Redesigning a nanobody against an L,D-transpeptidase domain

The target is an L,D-TPase catalytic domain-containing protein from Pseudomonadota. Enzymes of this family are best known for cross-linking the bacterial cell wall. The binder is a nanobody, a single antibody domain that grips mainly through three loops, CDR1 to CDR3. Nothing here was tested at the bench: the structures are computed, and each effect was called from a prediction model's own score for the interface.

Target sequence: MAEWIVDAADNLGLPFVIVDKTDARVFVFDAGGRILGAAPALLGVARGDHTVPGIGDREYSDMPPEDRTTPAGRFVAALGRNLRGEDVVWVDYDSAVSLHRVITTQPKERRLQRLATPTPLDNRISYGCINVPARFYEKVVSPAFTGTNGIVYVLPETRSVREVFGSYDVEQWVRHQSVVQAP

Starting nanobody: QVQLVESGGGLVQAGGSLRLSCAASGATLSNYLWTWFRQAPGKEREFVAAVNGLGGVTTYLPSVKGRFTISRDNAKNTVYLQMSSLKPEDTAVYYCGGVPPAGSQYSLSDFYWGQGTQVTVSS

Backbone model:
């Protein structure tokens, strides 16, 4: 998949990220399709590829678990700051989804432990944001987006690739999915 | 409403040069990623070059790298594509495209597109 993205220039010659929701993994690539790193990730509680209209404007107390998805799609992303002043990679402003360091302020959620297990089954805990290990964010993610935009591909888990990414580019993309070799 | 207008296309002999311009109106695009795409007859629209809103990062289709240069003039709200060492295979309609801002889902249909300018390279 990464090789097809670069050959088709789907990434517009920018660094890019692939989010595999099924395996709860994040893969970061330079603009040429060389892998810069991979890590486990925490995702939204809800399985699904949709977003609820207006969800980014809601308080967390008003977000039932079934609405806490990490939406699938192709996003223009950039480094920015959240409301607490922490740097994040903004993925989708409309749903308030960002890619950021794992949050450990709520120890009962056991986020570091969930990242460390070999299974993706315990990696669904957030309101939709993509959490990665702090060292991975600092060593791989942040440098890849420094001084540049990037493209984030959140792969679907319930919808087809065609539904999410469109018909024409998607057909070429689907045909090349088997060539993505990097873990 | 954002409008993009390309100019500077024409007929040129192989080995020649052209400079394409893309003037934007209806918004200041200083933070947008600006692109050039091209489409030859019977072919899909193909990425050529991009420059980010900060003006520091440029990207190119490998087959044009070293021959084409993208640049921007923020004071004029204009993006340029300087093409040199032109080849017959560079013959196409060239489109200027504005990428949706960061933090947005997108497809190519979501770009702000100009009407295009024809470049014809004769052998």
């Amino acid at each position: 998949m990464a090789e097809w993205i670069v050959d088709a220039a789907d990434n517009l010659g920018l660094p890019f990220v692939i989010v595999d929701k099924t395996d709860a993994r994040v893969f970061v690539f330079d603009a040429g399709g060389r892998i810069l790193g991979a890590a486990p990730a925490l995702l939204g509680v809800a399985r699904g590829d949709h977003t609820v209209p207006g969800i980014g404007d809601r308080e967390y107390s008003d977000m039932p678990p079934e609405d806490r998805t990490t939406p699938a799609g192709r996003f223009v992303a950039a480094l920015g700051r959240n409301l607490r002043g922490e740097d994040v990679v903004w993925v989708d402003y409309d749903s308030a989804v960002s890619l950021h360091r794992v949050i450990t302020t709520q120890p009962k959620e056991r986020r570091l432990q969930r990242l460390a297990t070999p299974t993706p089954l315990d990696n669904r805990i957030s309101y939709g944001c993509i959490n990665v290990p702090a060292r991975f964010y600092e060593k791989v993610v942040s440098p890849a987006f420094t001084g540049t935009n990037g493209i984030v591909y959140v792969l679907p888990e319930t919808r087809s690739v065609r539904e999410v990414f469109g018909s024409y580019d998607v057909e070429q993309w689907v045909r090349h999915q088997s060539v993505v070799q990097a873990p | 409403q954002v409008q993009l207008v390309e100019s500077g296309g024409g007929l040129v002999q192989a080995g020649g040069s052209l400079r394409l311009s893309c003037a934007a109106s209806g918004a200041t695009l200083s933070n947008y990623l600006w692109t050039w795409f091209r489409q030859a007859p019977g072919k899909e629209r193909e990425f050529v070059a991009a420059v980010n809103g900060l003006g520091g990062v440029t990207t190119y289709l490998p087959s044009v790298k070293g021959r084409f240069t993208i640049s921007r003039d923020n004071a004029k709200n204009t993006v340029y594509l300087q093409m040199s060492s032109l080849k017959p295979e560079d013959t196409a309609v060239y489109y200027c495209g504005g990428v949706p801002p960061a933090g947005s889902q997108y497809s190519l249909s979501d770009f702000y597109w100009g009407q295009g300018t024809q470049v014809t390279v004769s052998s």

Residues are numbered straight along each chain, not by an antibody scheme. In the starting model, the nanobody's CDR3 lay along a target strand, with the backbones of Gly103, Ser104 and Tyr106 pairing with target residues Val76, Tyr93 and Arg74. Leu33, Phe37, Phe47, Val99 and Phe111 of the binder gathered around the target's Leu12, in a loop. From CDR2, the Asn52 side chain hydrogen-bonded to the backbone of Gly147, and the Thr59 side chain to the backbone of Leu12. Each variant below was built on the baseline, meaning the best design up to that point.

1. The first variant carried V99T, in CDR3. The short version for V99T: likely worse binding, so the starting design stayed the baseline. Val99 had rested against the target's Leu12, one greasy side chain on another. With threonine, the model gave no placement it could trust, so no new contacts can be read. Threonine is close to valine in size but more polar, which probably suits this oily spot less well.

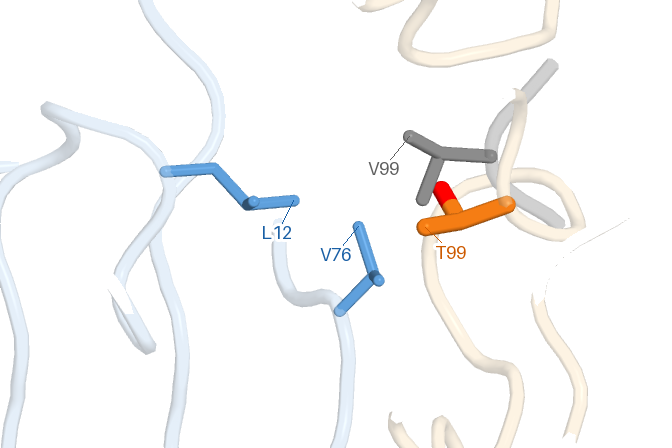
V99T in close-up, with the old side chain in gray, the new one in orange and the target's Leu12 and Val76 in blue. The close-ups each come from a single predicted structure, whose polar contacts are dashed; the discussion ignores those that don't recur across predictions.

2. Next came T59Q + P100I, one mutation at the end of CDR2 and one in CDR3. In terms of binding the target, the pair presumably makes the binder far inferior to the baseline, which was kept. Thr59 had hydrogen-bonded through its side chain to the backbone of the target's Leu12 and sat against Gly13, while Pro100 only grazed Val76. The variant had no dependable pose. Glutamine is longer than threonine and may not fit the same small site, but the two mutations can't be separated.

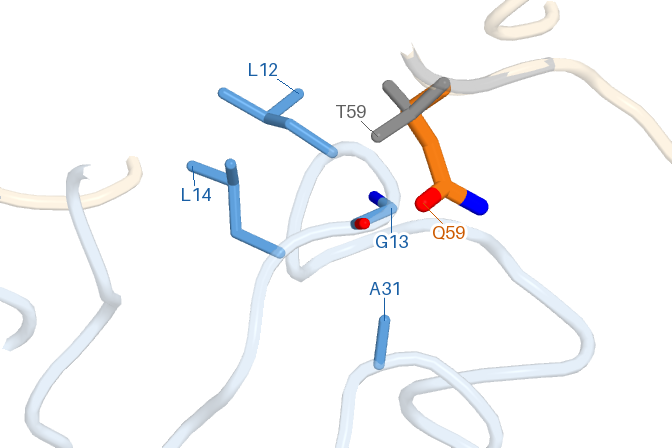
T59Q, with the variant laid onto the earlier design's pose, near the target's Leu12, Gly13, Leu14 and Ala31.

3. The third variant was G103A, in the middle of CDR3. Against the target, it is predicted to perform far worse than the baseline, which again stayed put. Gly103 has no side chain; its contribution was backbone pairing with the target's Val76 and Tyr93. Alanine adds only a methyl group, yet the model lost confidence in the whole arrangement. Perhaps there is little room for even that much extra bulk.

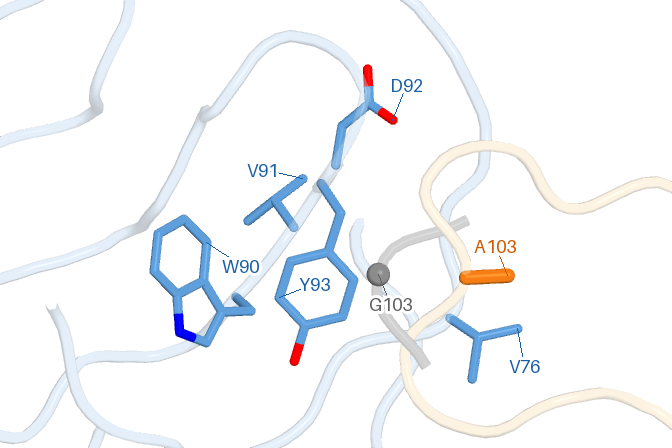
G103A, with the variant laid onto the earlier design's pose, near the target's Val76, Trp90, Val91, Asp92 and Tyr93.

4. N52D + G55S changed two positions in CDR2. Summary for N52D + G55S and binding to the target: predicted direction upward, by a clear margin, and both mutations were carried forward. Asn52 had hydrogen-bonded to the backbone of Gly147. Asp52 instead hydrogen-bonded to the target's Asn149 and rested on Leu14. Gly55 had made no steady contact, whereas Ser55 sat against Thr148. In CDR3, Ala102 now touched Ala77 and Ala78, though Thr59 lost its hydrogen bond to Leu12. Small polar side chains plausibly suit this polar stretch of the target, but credit can't be divided between the two.

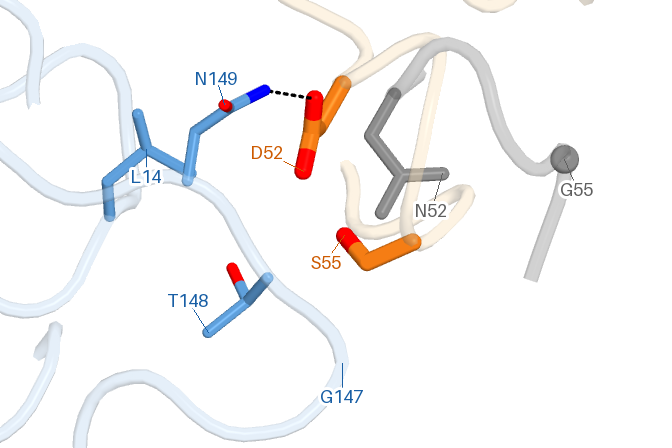
N52D and G55S beside the target's Leu14, Gly147, Thr148 and Asn149.

5. On that new baseline, S104W + L108V altered two CDR3 positions. The short version for S104W + L108V: likely much worse binding, and neither was kept. Ser104 had paired with Val76 through its backbone, and Leu108 had no steady contact with the target. No reliable pose came back. Tryptophan's bulk may have been hard to house where a small serine had sat close to the strand, although L108V changed at the same time.

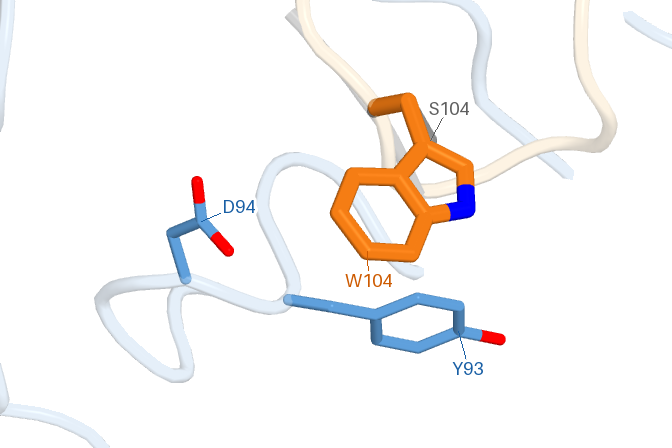
S104W near the target's Tyr93 and Asp94.

6. D52N + Q105W put the original asparagine back in CDR2 and placed a large aromatic residue in CDR3. In terms of binding the target, this presumably makes the binder far inferior to the baseline, which was unchanged. Asp52 had held Asn149 and Leu14, and Gln105 had lain against Phe75. The model could not settle on a pose for the variant. Losing the aspartate's charge and adding tryptophan's bulk are both possible causes, and this test does not tell them apart.

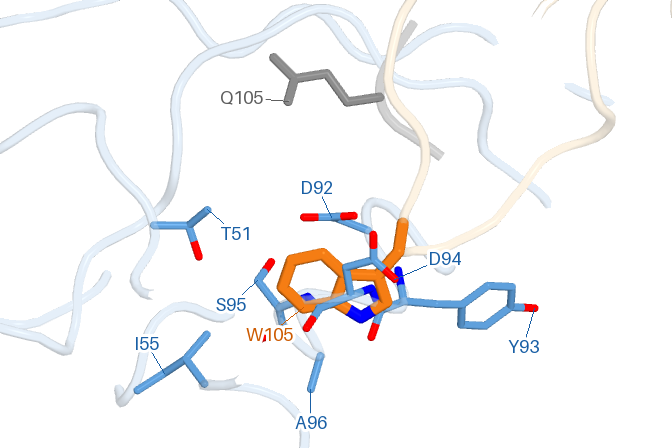
Q105W, with the variant laid onto the earlier design's pose, near the target's Thr51, Ile55, Asp92, Tyr93, Asp94, Ser95 and Ala96.

7. A102G + Q105L changed two more CDR3 positions. Against the target, this variant is predicted to perform better than the baseline, and it became the new one. Ala102 had touched Val76, Ala77 and Ala78; Gly102 paired through its backbone with Val76 and Tyr93. Gln105 had lain on Phe75, while Leu105 paired with the backbone of Arg74 and covered Arg74 and Val76. The whole pose shifted, and Asp52 gained hydrogen bonds to Thr148 and to the backbone of Asn149. Glycine's lack of a side chain may have let the loop come closer to the strand, but the two mutations share any credit.

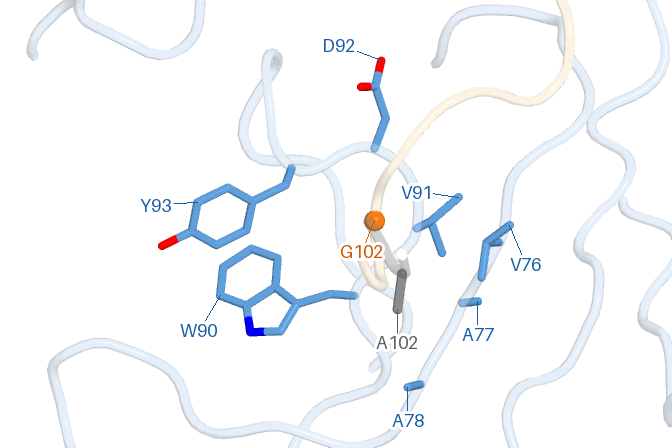
A102G near the target's Val76, Ala77, Ala78, Trp90, Val91, Asp92 and Tyr93.

8. Y106N was a single mutation near the middle of CDR3. Summary for Y106N and binding to the target: predicted direction upward, and strongly so, which made it the baseline. Tyr106 had reached the target's helix, touching Val164 and Phe165 and hydrogen-bonding to the backbone of Glu163. Asn106 turned to the strand instead, resting on Gly73 while its side chain hydrogen-bonded to the backbone of Arg74. Ala50 also came to rest on Leu12. A compact polar side chain seems to suit this strand, though the contacts alone don't account for so large a gain.

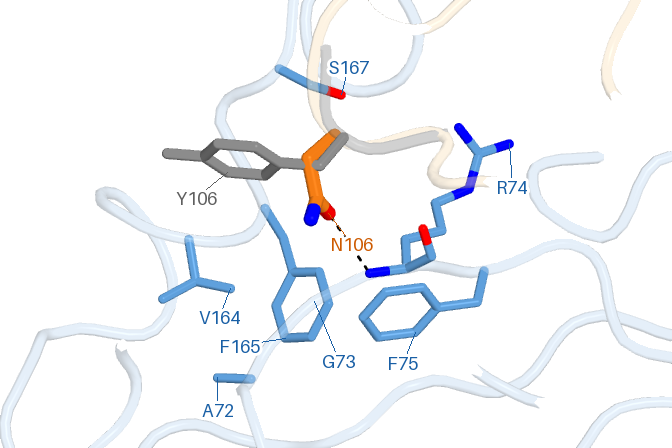
Y106N near the target's Ala72, Gly73, Arg74, Phe75, Val164, Phe165 and Ser167.

9. P101A + G102D followed, side by side in CDR3. The short version for P101A + G102D: likely much worse binding, so the baseline held. Pro101 had rested on Ala78, and Gly102 had paired with Val76 and Tyr93. The variant was modelled in a different pose, where Asp102 formed a salt bridge with the target's Lys139 and Ala101 met Pro133 and Phe136. The new charge pair evidently did not make up for the site that was left behind.

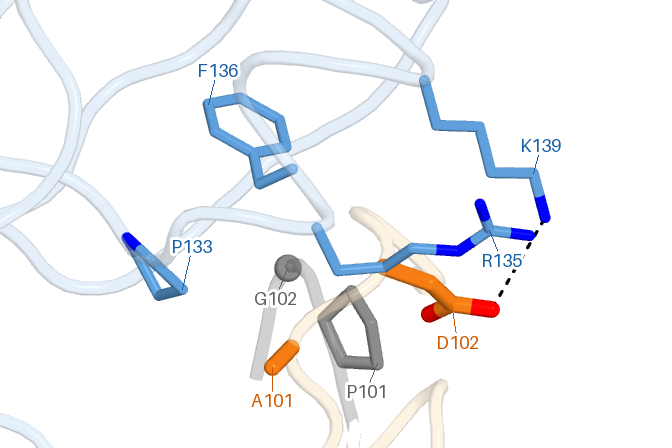
P101A and G102D, with the old binder laid onto the new pose, near the target's Pro133, Arg135, Phe136 and Lys139.

10. G102Y + L108M tried an aromatic residue at the same glycine. In terms of binding the target, the pair presumably makes the binder inferior to the baseline, which stayed. Tyr102 kept the backbone pairing with Val76 and Tyr93, and added contacts with Ala78, Trp90 and Tyr93 plus a hydrogen bond to the backbone of Leu79. Elsewhere, Leu33 lost Val76, Val57 lost Leu14 and Pro101 lost Ala78. Tyrosine's bulk may have disturbed these neighbors, with L108M a possible contributor.

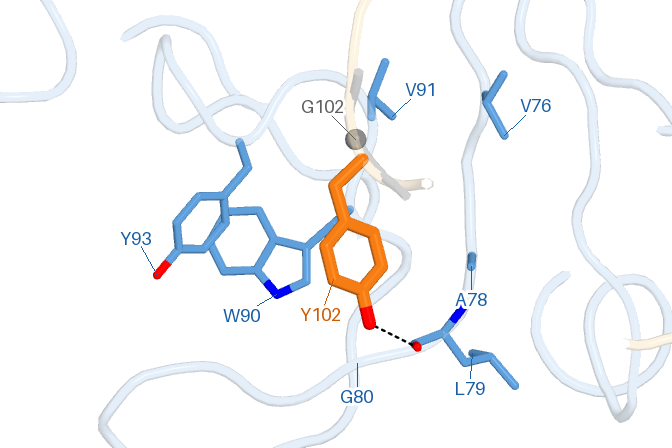
G102Y near the target's Val76, Ala78, Leu79, Gly80, Trp90, Val91 and Tyr93.

11. D52P + V99P placed prolines in CDR2 and CDR3. Against the target, this variant is predicted to perform far worse than the baseline, which was retained. Asp52 had hydrogen-bonded to Thr148 and Asn149 and rested on Leu14, while Val99 had touched Val76. No trustworthy pose emerged. Proline cannot replace aspartate's charged, hydrogen-bonding side chain, a likely part of the loss, though V99P may matter as much.

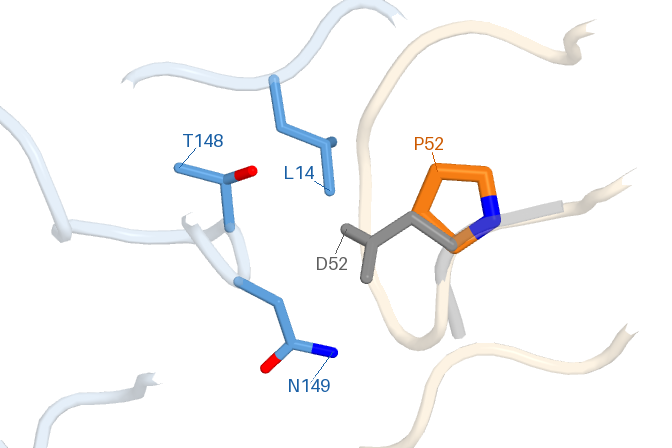
D52P, with the variant laid onto the earlier design's pose, near the target's Leu14, Thr148 and Asn149.

12. L54I was a gentle swap in CDR2. Summary for L54I and binding to the target: no predicted direction either way, and the baseline kept its leucine. Leu54 had rested on Thr148 and Asn149; Ile54 touched both and Gly147 as well. The two side chains are equally greasy and the same size, which fits the flat result.

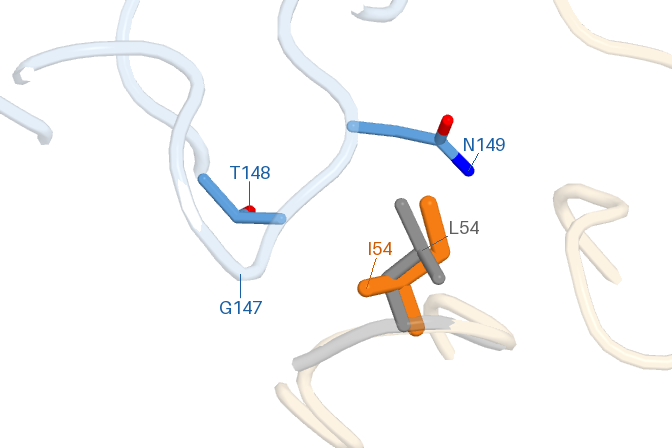
L54I near the target's Gly147, Thr148 and Asn149.

13. N106K returned to the position where asparagine had replaced tyrosine. The short version for N106K: likely worse binding, and asparagine stayed. Asn106 had rested on Gly73 and hydrogen-bonded to the backbone of Arg74. Lys106 gave up both, and its own backbone hydrogen-bonded to Ser167 instead. Lysine is longer and positively charged, perhaps a poor match for a site next to Arg74.

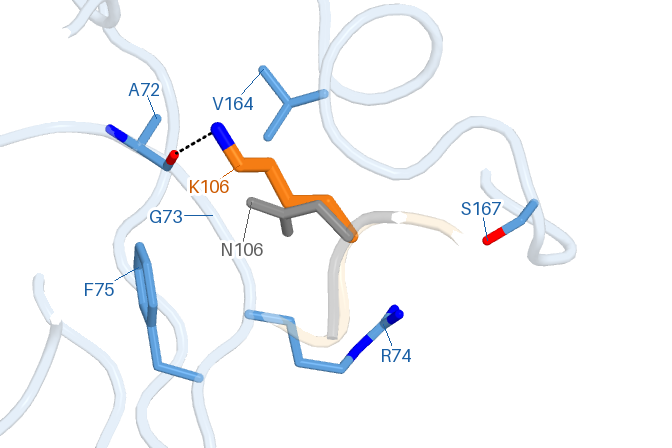
N106K near the target's Ala72, Gly73, Arg74, Phe75, Val164 and Ser167.

14. S55G + L105A trimmed one side chain in CDR2 and one in CDR3. In terms of binding the target, this presumably makes the binder far inferior to the baseline, which did not change. Ser55 had touched Thr148, and Leu105 had covered Arg74 and Val76 while its backbone paired with Arg74. The variant had no dependable pose. Less side chain means less surface to hold on with, but which loss mattered more is unknown.

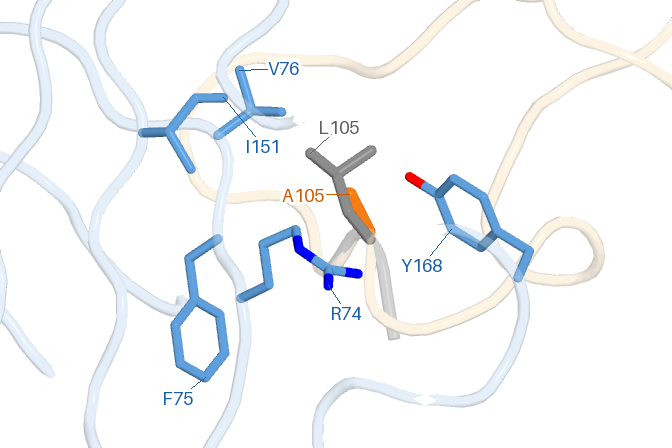
L105A near the target's Arg74, Phe75, Val76, Ile151 and Tyr168.

15. A50G + G102I changed one position in CDR2 and one in CDR3. Against the target, the variant is predicted to perform far worse than the baseline, so neither mutation was kept. Ala50 had rested on Leu12, a contact Gly50 could not keep. Ile102 held its backbone pairing with Val76 but lost that with Tyr93, despite touching Ala78, Trp90, Asp92 and Tyr93. Val57 and Val99 also lost their contacts with Leu14 and Val76. A bulky side chain at 102 may have cost more than its new contacts returned.

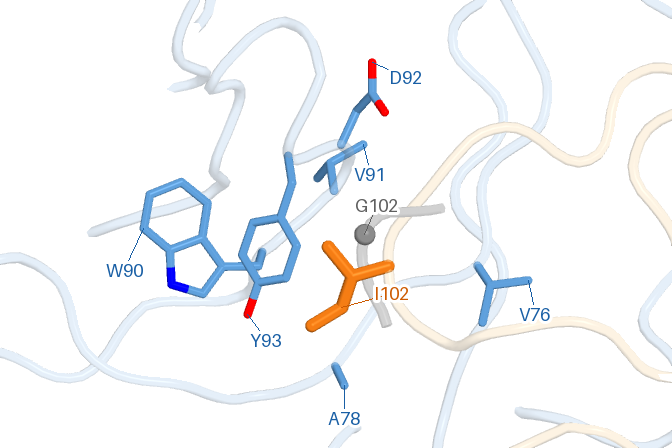
G102I near the target's Val76, Ala78, Trp90, Val91, Asp92 and Tyr93.

The best design overall was the Y106N variant, which differs from the start by N52D, G55S, A102G, Q105L and Y106N. It is predicted to bind far better than the starting nanobody, with a confidently modelled interface.

Final nanobody: QVQLVESGGGLVQAGGSLRLSCAASGATLSNYLWTWFRQAPGKEREFVAAVDGLSGVTTYLPSVKGRFTISRDNAKNTVYLQMSSLKPEDTAVYYCGGVPPGGSLNSLSDFYWGQGTQVTVSS

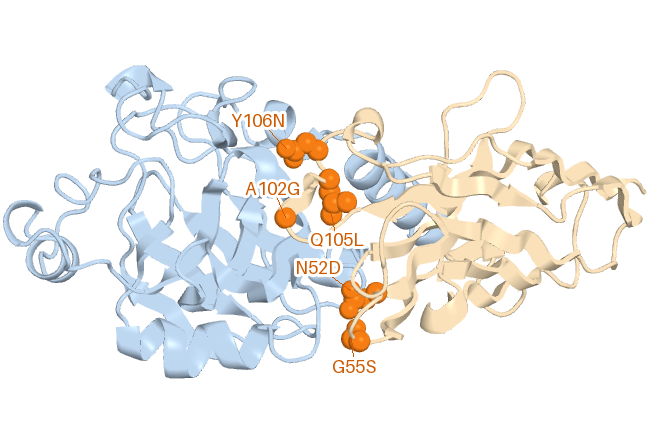
The whole final complex, with the target in pale blue, the binder in pale orange, and the side chains that differ from the start as orange spheres.

What this target wants from a binder

The predictions favor a CDR3 that lies close along the target's strand at Arg74 to Val76. Position 103 should stay glycine, since even alanine alone was predicted to hurt. Glycine also looks best at 102, where aspartate, tyrosine and isoleucine all fared worse, though each came with a second mutation. At 105, leucine is the favored choice and both tryptophan and alanine did badly, again in pairs. At 106, the evidence is cleaner: a compact, polar asparagine beat both tyrosine and lysine in single swaps.

CDR2 should meet the target's Gly147 to Asn149 loop with small polar groups. Aspartate at 52 and serine at 55 are favored as a pair, while leucine and isoleucine look interchangeable at 54. Around the target's Leu12 and Val76, a greasy residue such as valine at 99 is preferred to threonine. The things to avoid are bulk where CDR3 runs against the strand, and new contacts bought by disturbing that pairing.